The target is an archaeal ASCH domain-containing protein, or possibly one domain of it. Its binding site is a patch of strands with exposed hydrophobic side chains, bordered by loops and several basic residues.

Target sequence: MVRATPLFMVKKEVFEWIKTGQKTIELRKGKAKAGDHAVFQCGRSILRGEIISKNEGMLSTLLRNLDFKEVIPSANSIEEAIAYIRKLYGTPDGTFTAYRFSLAR

The starting design is a helical minibinder of 75 residues: NMDEIEDELNNLLKKQGLTFDEAMDKAAEELGESELGKQMKKYQEEMASTSSDKKLLDAIAKLLKIIIKFLKANQ

Modelled complex:
């Protein structure tokens, strides 16, 4: 039986936001993955998080219902956060999942 | 080398218009209970069970190589 642990490959800027605690929500296209823990990976660097909650929805709806700075700390508006996500992760079509996490020590 | 693996994977994903998550899902479904699919599941289980960063990175690298092999066969 396979135990699921989502692997989130992230760029360096995003990894640093997670490491410093600025980013506590990860948005990924698709339905919620199984698993209570996530691995964030950038090259040889690893951070582990406990997944606190998973919320599915349309990207804009999710961002209006959460603090968008917890997803994209550099954004100053929901529109900037959407633009960053589109540039980084591709088209915002379809269902997204917001994974709120607490960084493991 | 993880950097080389990531670069190759990202190039293949871009060419095929897939996110990493979509590629993982496709590989799991299409590989199924094949030898490569069994290896994929093995490394996912190693990722879930290890507390060693070295073992975790090794499992990730092997998993990514499987996805690369799958994507190359799929083009």
């Amino acid at each position: 039986m396979v135990r699921a642990t989502p692997l989130f490959m992230v760029k360096k800027e995003v990894f640093e936001w997670i490491k410093t605690g600025q980013k506590t929500i990860e948005l990924r296209k698709g339905k919620a993955k199984a698993g209570d823990h996530a691995v964030f990976q950038c090259g040889r660097s690893i951070l582990r998080g406990e997944i606190i909650s998973k919320n599915e929805g349309m990207l804009s709806t999710l961002l209006r219902n959460l603090d968008f700075k917890e997803v994209i700390p550099s954004a100053n508006s929901i529109e900037e956060a959407i633009a960053y996500i589109r540039k980084l992760y591709g088209t915002p079509d379809g269902t997204f999942t917001a994974y709120r996490f607490s960084l493991a020590r | 080398n993880m950097d080389e693996i990531e670069d190759e994977l990202n190039n293949l994903l871009k060419k095929q218009g897939l996110t990493f998550d979509e590629a993982m899902d496709k590989a799991a479904e299409e590989l199924g209970e094949s030898e490569l699919g069994k290896q994929m599941k093995k490394y996912q289980e190693e990722m879930a069970s290890t507390s060693s960063d070295k073992k975790l990175l090794d499992a990730i690298a092997k998993l990514l190589k499987i996805i690369i092999k799958f994507l190359k066969a799929n083009q």

All structures and binding outcomes here are computed predictions, and none has been measured in the laboratory.

In the starting model, binder L9, F20 and L64 gather around target M9, while binder F20, M47 and I60 cover target L7. Binder L56 and L57 lie against target I46. On the polar side, binder E6 hydrogen-bonds to target Q41 and G43, and binder D53 forms a salt bridge with target R48.

Every mutation is in the binder. Each trial starts from the best design so far, called the reference, and is compared with it.

## Trial 1: L57→F

L57→F is predicted to hurt binding. In helix 4, L57 rests on target R44 and I46, whereas phenylalanine keeps only R44. Binder D21 also loses target K33, and binder I60 loses target Q41. The rigid ring probably fits beside target I46 less well than leucine does. The reference is unchanged.

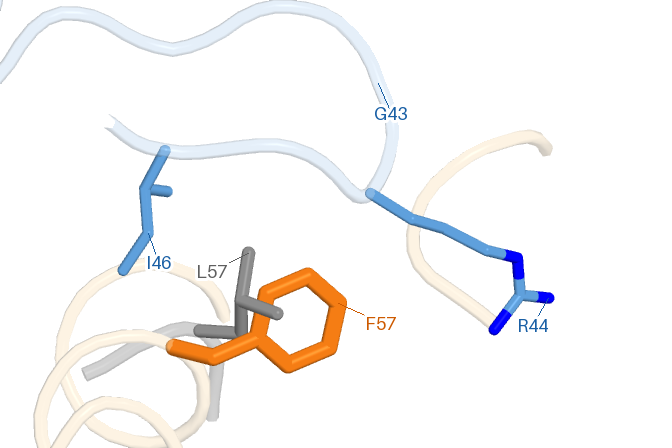
L57→F near target G43, R44 and I46, with the old side chain in gray, the new one in orange and target residues in blue. Dashes in these pictures mark polar contacts in a single prediction; the description keeps to bonds found in a majority of the models.

## Trial 2: F20→Y + I60→P

Following F20→Y + I60→P, predicted affinity falls far below that of the reference. F20 in helix 2 normally touches target L7 and M9, and I60 in helix 4 touches target L7 and Q41. The variant cannot be placed reliably, so its contacts are unknown. Proline may disrupt the helix, and tyrosine brings a hydroxyl to a nonpolar patch, but their effects cannot be separated. Neither is kept.

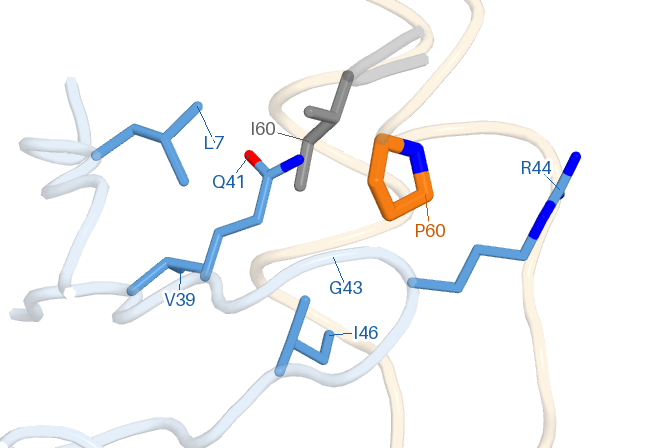
I60→P with target L7, V39, Q41 and I46 among the surrounding residues.

## Trial 3: L56→F + I60→S

If L56→F + I60→S goes ahead, the reference is expected to remain the better binder. The binder adopts a different pose, with position 56 moving from target V39 and I46 to M9, V10 and K11, and position 60 from target L7 and Q41 to M9. Enlarging one side chain while making the other small and polar plausibly spoils the fit of helix 4. Both are dropped.

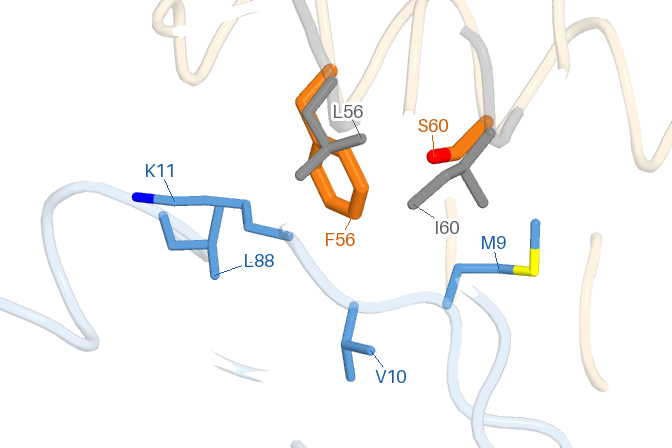
L56→F + I60→S near target M9, V10 and K11, with the old binder laid onto the new pose.

## Trial 4: D21→Y + L56→Q

For D21→Y + L56→Q, the computed verdict is detrimental. In the reference, D21 in helix 2 lies against target K33, and L56 covers target V39 and I46. No dependable pose emerges for the variant. Removing an acid near a lysine could be costly, as could setting an amide on hydrophobic side chains. The reference stands.

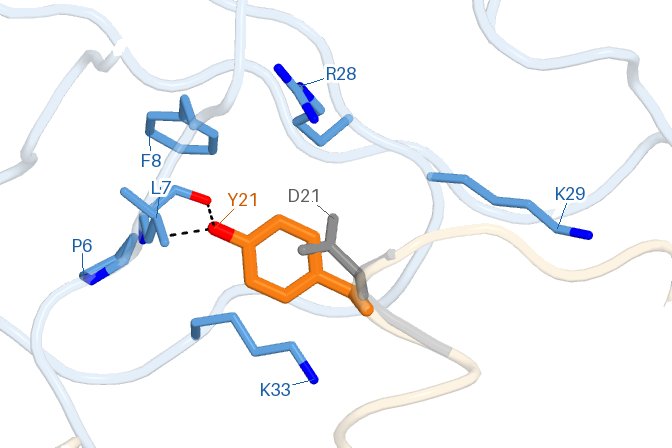
D21→Y near target L7, R28, K29 and K33.

## Trial 5: E6→M + S51→E

Once E6→M + S51→E is made, binding is expected to increase over the reference. In helix 1, M6 retains the contact with target M9 but gives up glutamate's hydrogen bonds to target Q41 and the G43 backbone. In the loop, S51 only grazes target R48, while E51 makes a backbone hydrogen bond to it. Binder M2 shifts from target G43 to R44, and binder A48 gains target A4. Binder D21 and L57 lose target K33 and R44, respectively.

Methionine may be a better partner for the nonpolar target M9, and glutamate may suit the basic surroundings, though this trial isolates neither. Both enter the new reference.

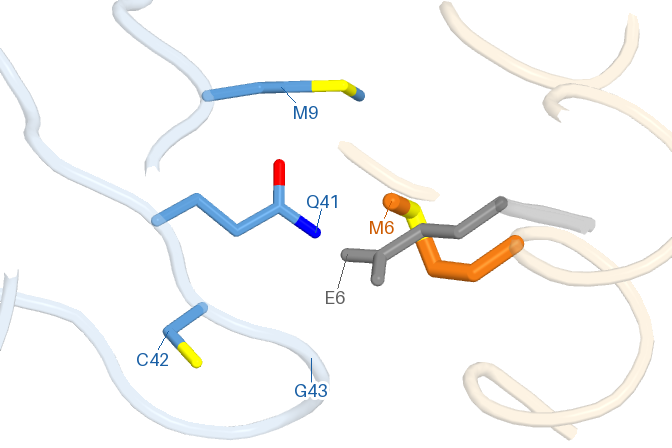
E6→M beside target M9, Q41, C42 and G43.

## Trial 6: E45→I + L64→W

With E45→I + L64→W in place, the binder is predicted to underperform the reference by a wide margin. Position 45 in helix 3, which lacks a stable contact in the reference, now reaches target V2. In helix 4, W64 keeps leucine's contact with target M9 and adds Q41. Among other shifts, binder M6 moves from target M9 to G43, and binder M2 loses target R44. The bulky indole may crowd helix 1, so new contacts need not mean a better fit. Neither mutation is retained.

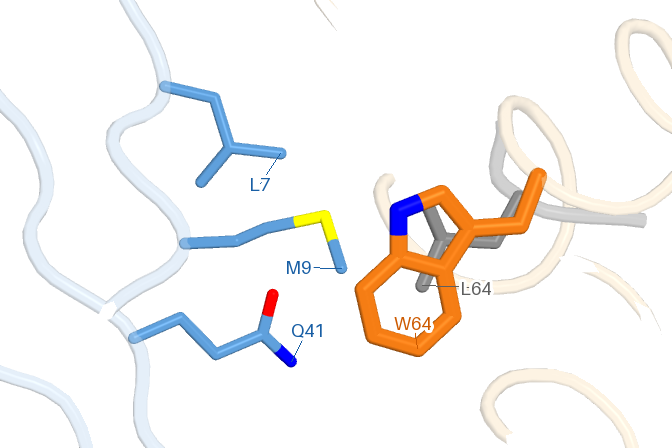
L64→W beside target L7, M9 and Q41.

## Trial 7: D53→S + I60→L

D53→S + I60→L hurts predicted binding severely. In the reference, D53 in helix 4 touches target I46 and pairs with target R48, while I60 sits on target L7. The variant's placement is uncertain. Serine cannot form the salt bridge, and leucine branches farther from the backbone than isoleucine, so either charge or shape could be responsible. Both are discarded.

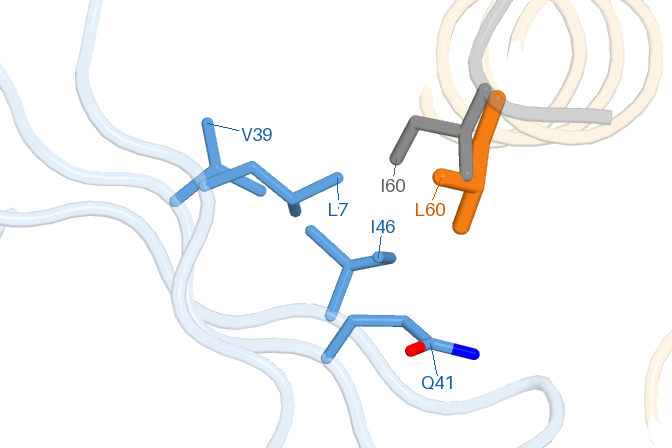
I60→L with target L7, V39, Q41 and I46.

## Trial 8: E51→Y + L56→F

After E51→Y + L56→F, modelled affinity decreases sharply. The reference has a backbone hydrogen bond from E51 to target R48, and L56 against target V39 and I46, but the variant gives no trustworthy pose to compare. Both variants containing F56 fare poorly, which hints that a ring is too bulky there, although each carries another mutation. The reference is kept.

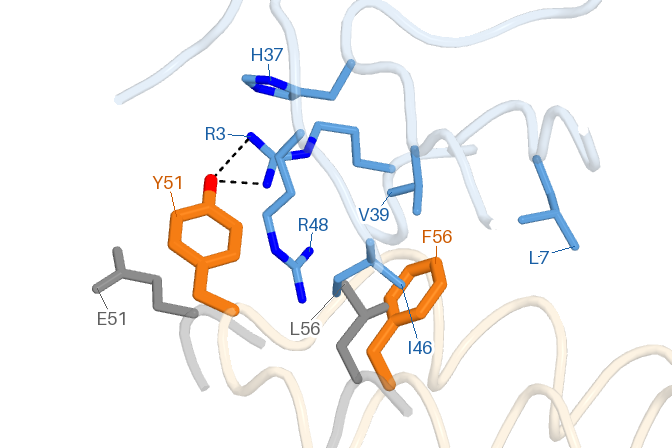
E51→Y + L56→F near target H37, V39, I46 and R48.

## Trial 9: I60→M + L63→Q

If I60→M + L63→Q is adopted, the reference is predicted to be much the better binder. Both helix 4 positions face target L7, with I60 resting on it and L63 just brushing it. The variant finds no convincing position on the target. A longer, flexible side chain next to a new polar one may disturb this hydrophobic face. Neither goes forward.

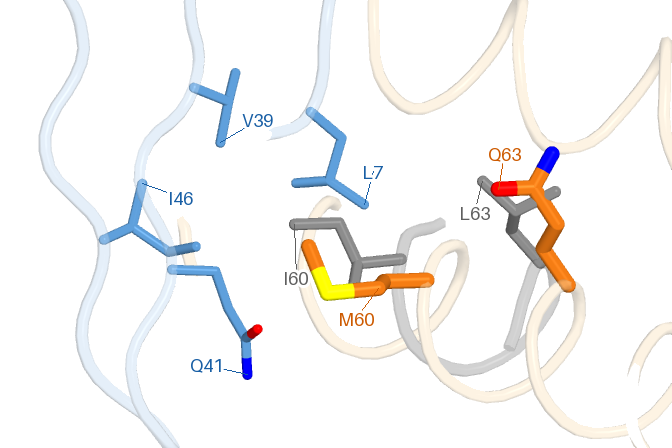
I60→M + L63→Q with target L7, V39, Q41 and I46.

## Trial 10: F20→K

The prediction for F20→K is unfavorable. Lysine still touches target M9, but it replaces the ring's packing against target L7 with a hydrogen bond to that residue's backbone. Other contacts rearrange, including the loss of target I46 by binder D53. The hydrogen bond apparently does not repay the lost aromatic surface and the charge brought into a nonpolar patch. F20 stays.

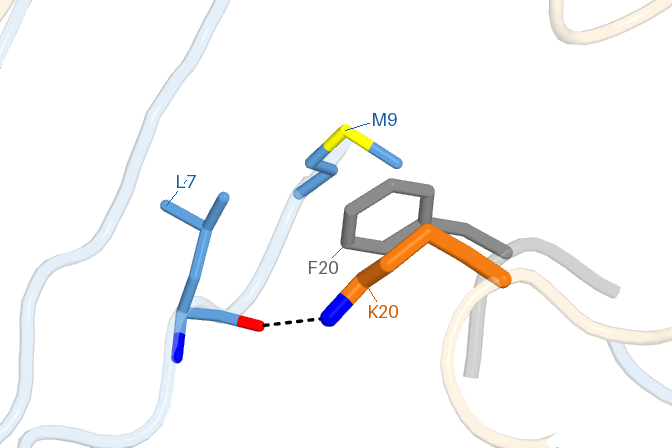
F20→K beside target L7 and M9.

## Trial 11: M47→A

Once M47→A is made, binding is expected to drop far below the reference. M47 reaches from helix 3 to target T5 and L7, while alanine holds no lasting contact. Binder A48 and D53 also lose target R3 and I46, respectively, although binder L57 regains target R44. This single mutation suggests that position 47 needs enough bulk to span the gap to the target. M47 is retained.

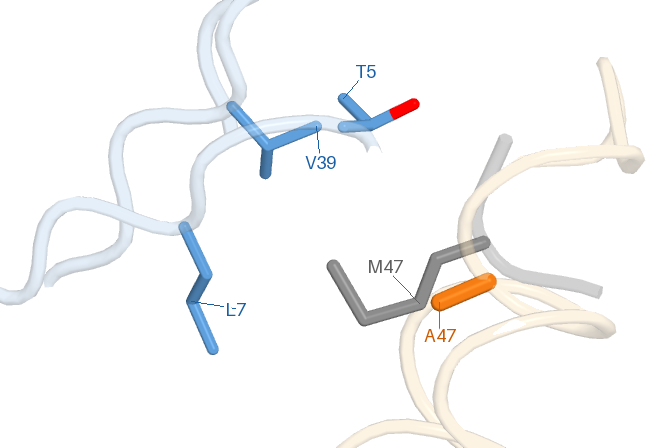
M47→A near target T5, L7 and V39.

## Trial 12: E29→K + E51→S

With E29→K + E51→S in place, the binder roughly matches the reference in predicted binding. Position 29 in helix 2 has no persistent target contact with either charge. S51 keeps the backbone hydrogen bond to target R48, and binder S52 adds another. A bond through the backbone need not depend on glutamate. This hints that M6 matters more in trial 5, though K29 clouds the comparison. The reference keeps E29 and E51.

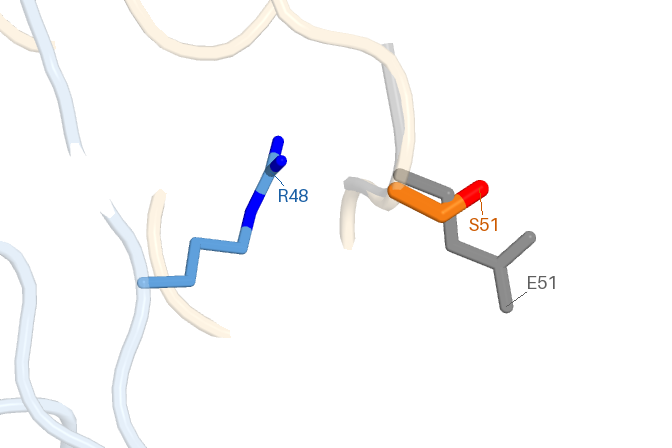
E51→S beside target R48.

## Trial 13: E45→K + M47→L

E45→K + M47→L neither helps nor hurts predicted binding appreciably. Position 45 makes no stable contact before or after. L47 holds target T5 but loses L7, binder A48 loses target R3 and A4, and binder L56 gains target R48. Unlike alanine, leucine seems large enough to do most of methionine's job. The reference does not change.

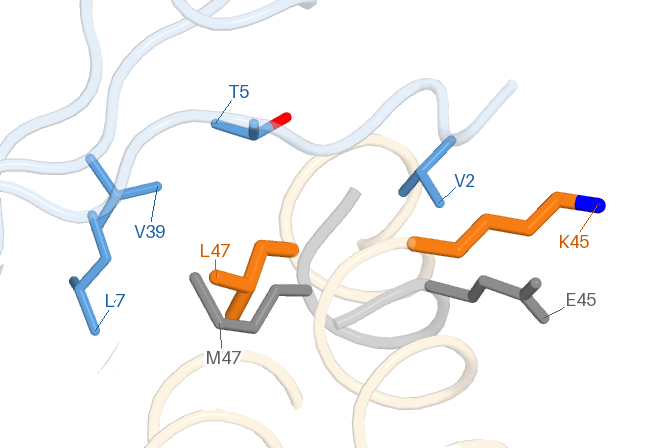
E45→K + M47→L with target V2, T5, L7 and V39.

## Trial 14: D21→Q + A48→W

Following D21→Q + A48→W, computed affinity decreases greatly. Position 21 exchanges the salt bridge it makes with target R28 in the reference for a hydrogen bond to the backbone of target L7. In helix 3, A48 touches target R3 and A4, while tryptophan touches only R3. The lost charge pair, a large ring against the target's N-terminal loop, or both could explain the result. The pair is dropped.

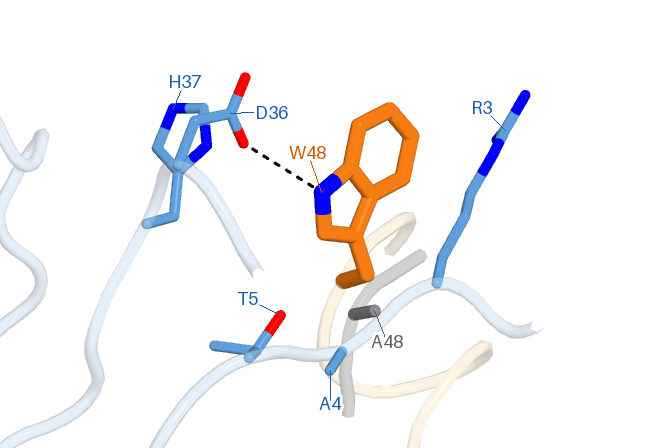
A48→W near target R3, A4, T5 and H37.

## Trial 15: D21→N + L57→E

If D21→N + L57→E goes ahead, the reference is expected to bind far better than the variant, whose pose is unresolved. Asparagine removes the charge that pairs D21 with target R28, and glutamate puts a charge where L57 meets the hydrophobic target I46. Every replacement of D21 so far is neutral in charge and fares poorly, but none is tested alone. Both mutations are set aside.

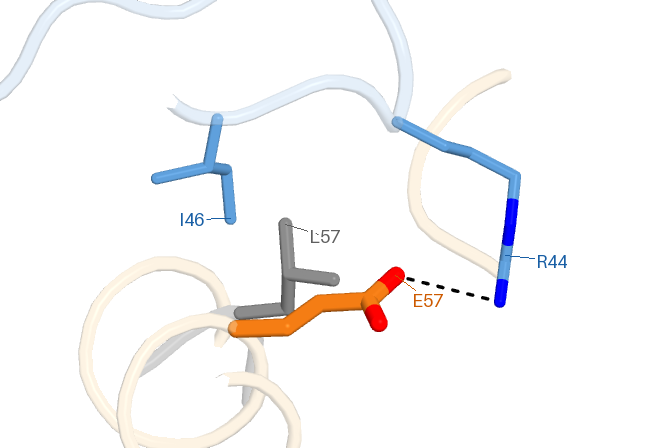
L57→E beside target R44 and I46.

## Trial 16: M2→I + M24→Q

For M2→I + M24→Q, the computed verdict is beneficial. In helix 1, I2 lies against target R44 as methionine does. In helix 2, M24 has no consistent target contact, whereas Q24 touches target P6 and L7 and hydrogen-bonds to the L7 backbone. Binder M47 gains target V39, binder A48 gains target H37, and binder S52 makes a backbone hydrogen bond to target R48, while binder L9 loses target M9.

An amide satisfying an exposed backbone group at a strand's edge is a plausible explanation, but I2 may contribute too. Both join the reference.

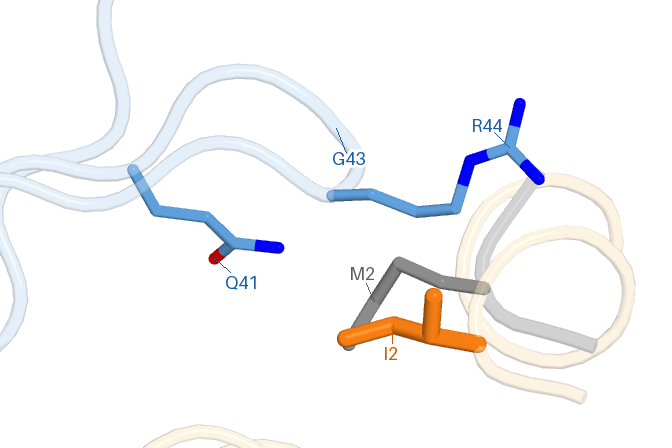
M2→I near target Q41, G43 and R44.

## Trial 17: I60→V

Once I60→V is made, binding is expected to increase over the reference. Valine stays on target L7 with a side chain one carbon smaller. Binder Q44 gains a backbone hydrogen bond to target T5. Binder M47 moves from target L7 to T5 and adds a backbone hydrogen bond to target R48, which loses its hydrogen bond with binder S52 and its salt bridge with binder D53.

Valine keeps the β-branching that proline, serine, leucine and methionine lack, and its reduced bulk may let helix 3 settle against the target. The mutation is kept.

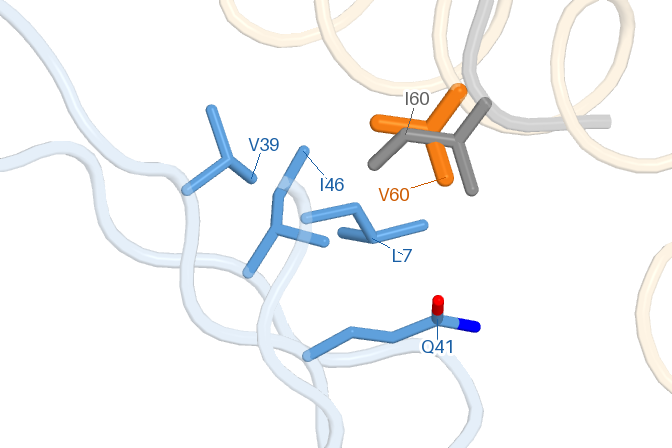
I60→V with target L7, V39, Q41 and I46.

## The final design

The best design overall comes from trial 17. It carries M2→I + E6→M + M24→Q + S51→E + I60→V and is predicted to bind far better than the start, with a confidently modelled interface.

Final sequence: NIDEIMDELNNLLKKQGLTFDEAQDKAAEELGESELGKQMKKYQEEMASTESDKKLLDAVAKLLKIIIKFLKANQ

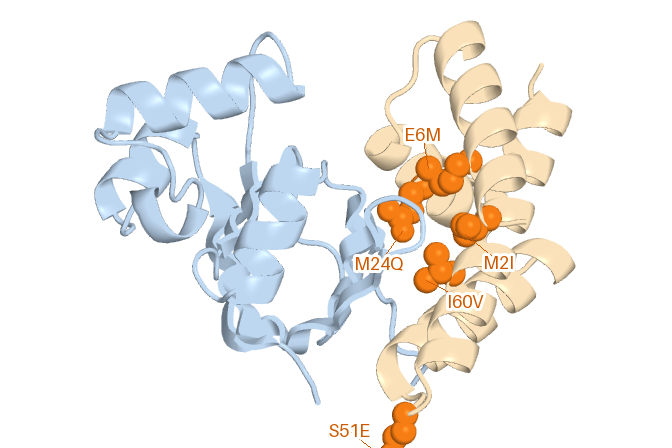
The whole final complex, with the target in pale blue, the binder in pale orange and side chains that differ from the start as orange spheres.

## What this target wants from a binder

The predictions favor a closely fitted hydrophobic face. Binder M6, F20 and L64 cover target M9, and binder F20, V60, L63 and L64 surround target L7. Position 60 does best with a small β-branched side chain. Leucines at 56 and 57 suit target I46, and position 47 needs the reach of methionine or leucine toward target T5.

Around that face, the favored design uses binder Q24 to bond with the target L7 backbone, and makes backbone hydrogen bonds to target T5 and R48. Binder acids D3, D21 and D25 pair with target R44, R28 and K33, respectively, although their individual worth is untested. Binder positions 29, 45 and 51 appear to tolerate some polar substitutions.

The predictions argue against phenylalanine at 57, lysine at 20 and alanine at 47. Less directly, since the evidence comes from paired mutations, they also disfavor large rings at 48, 56 and 64, proline or polar residues on the hydrophobic face of helix 4, and loss of the acid at 21.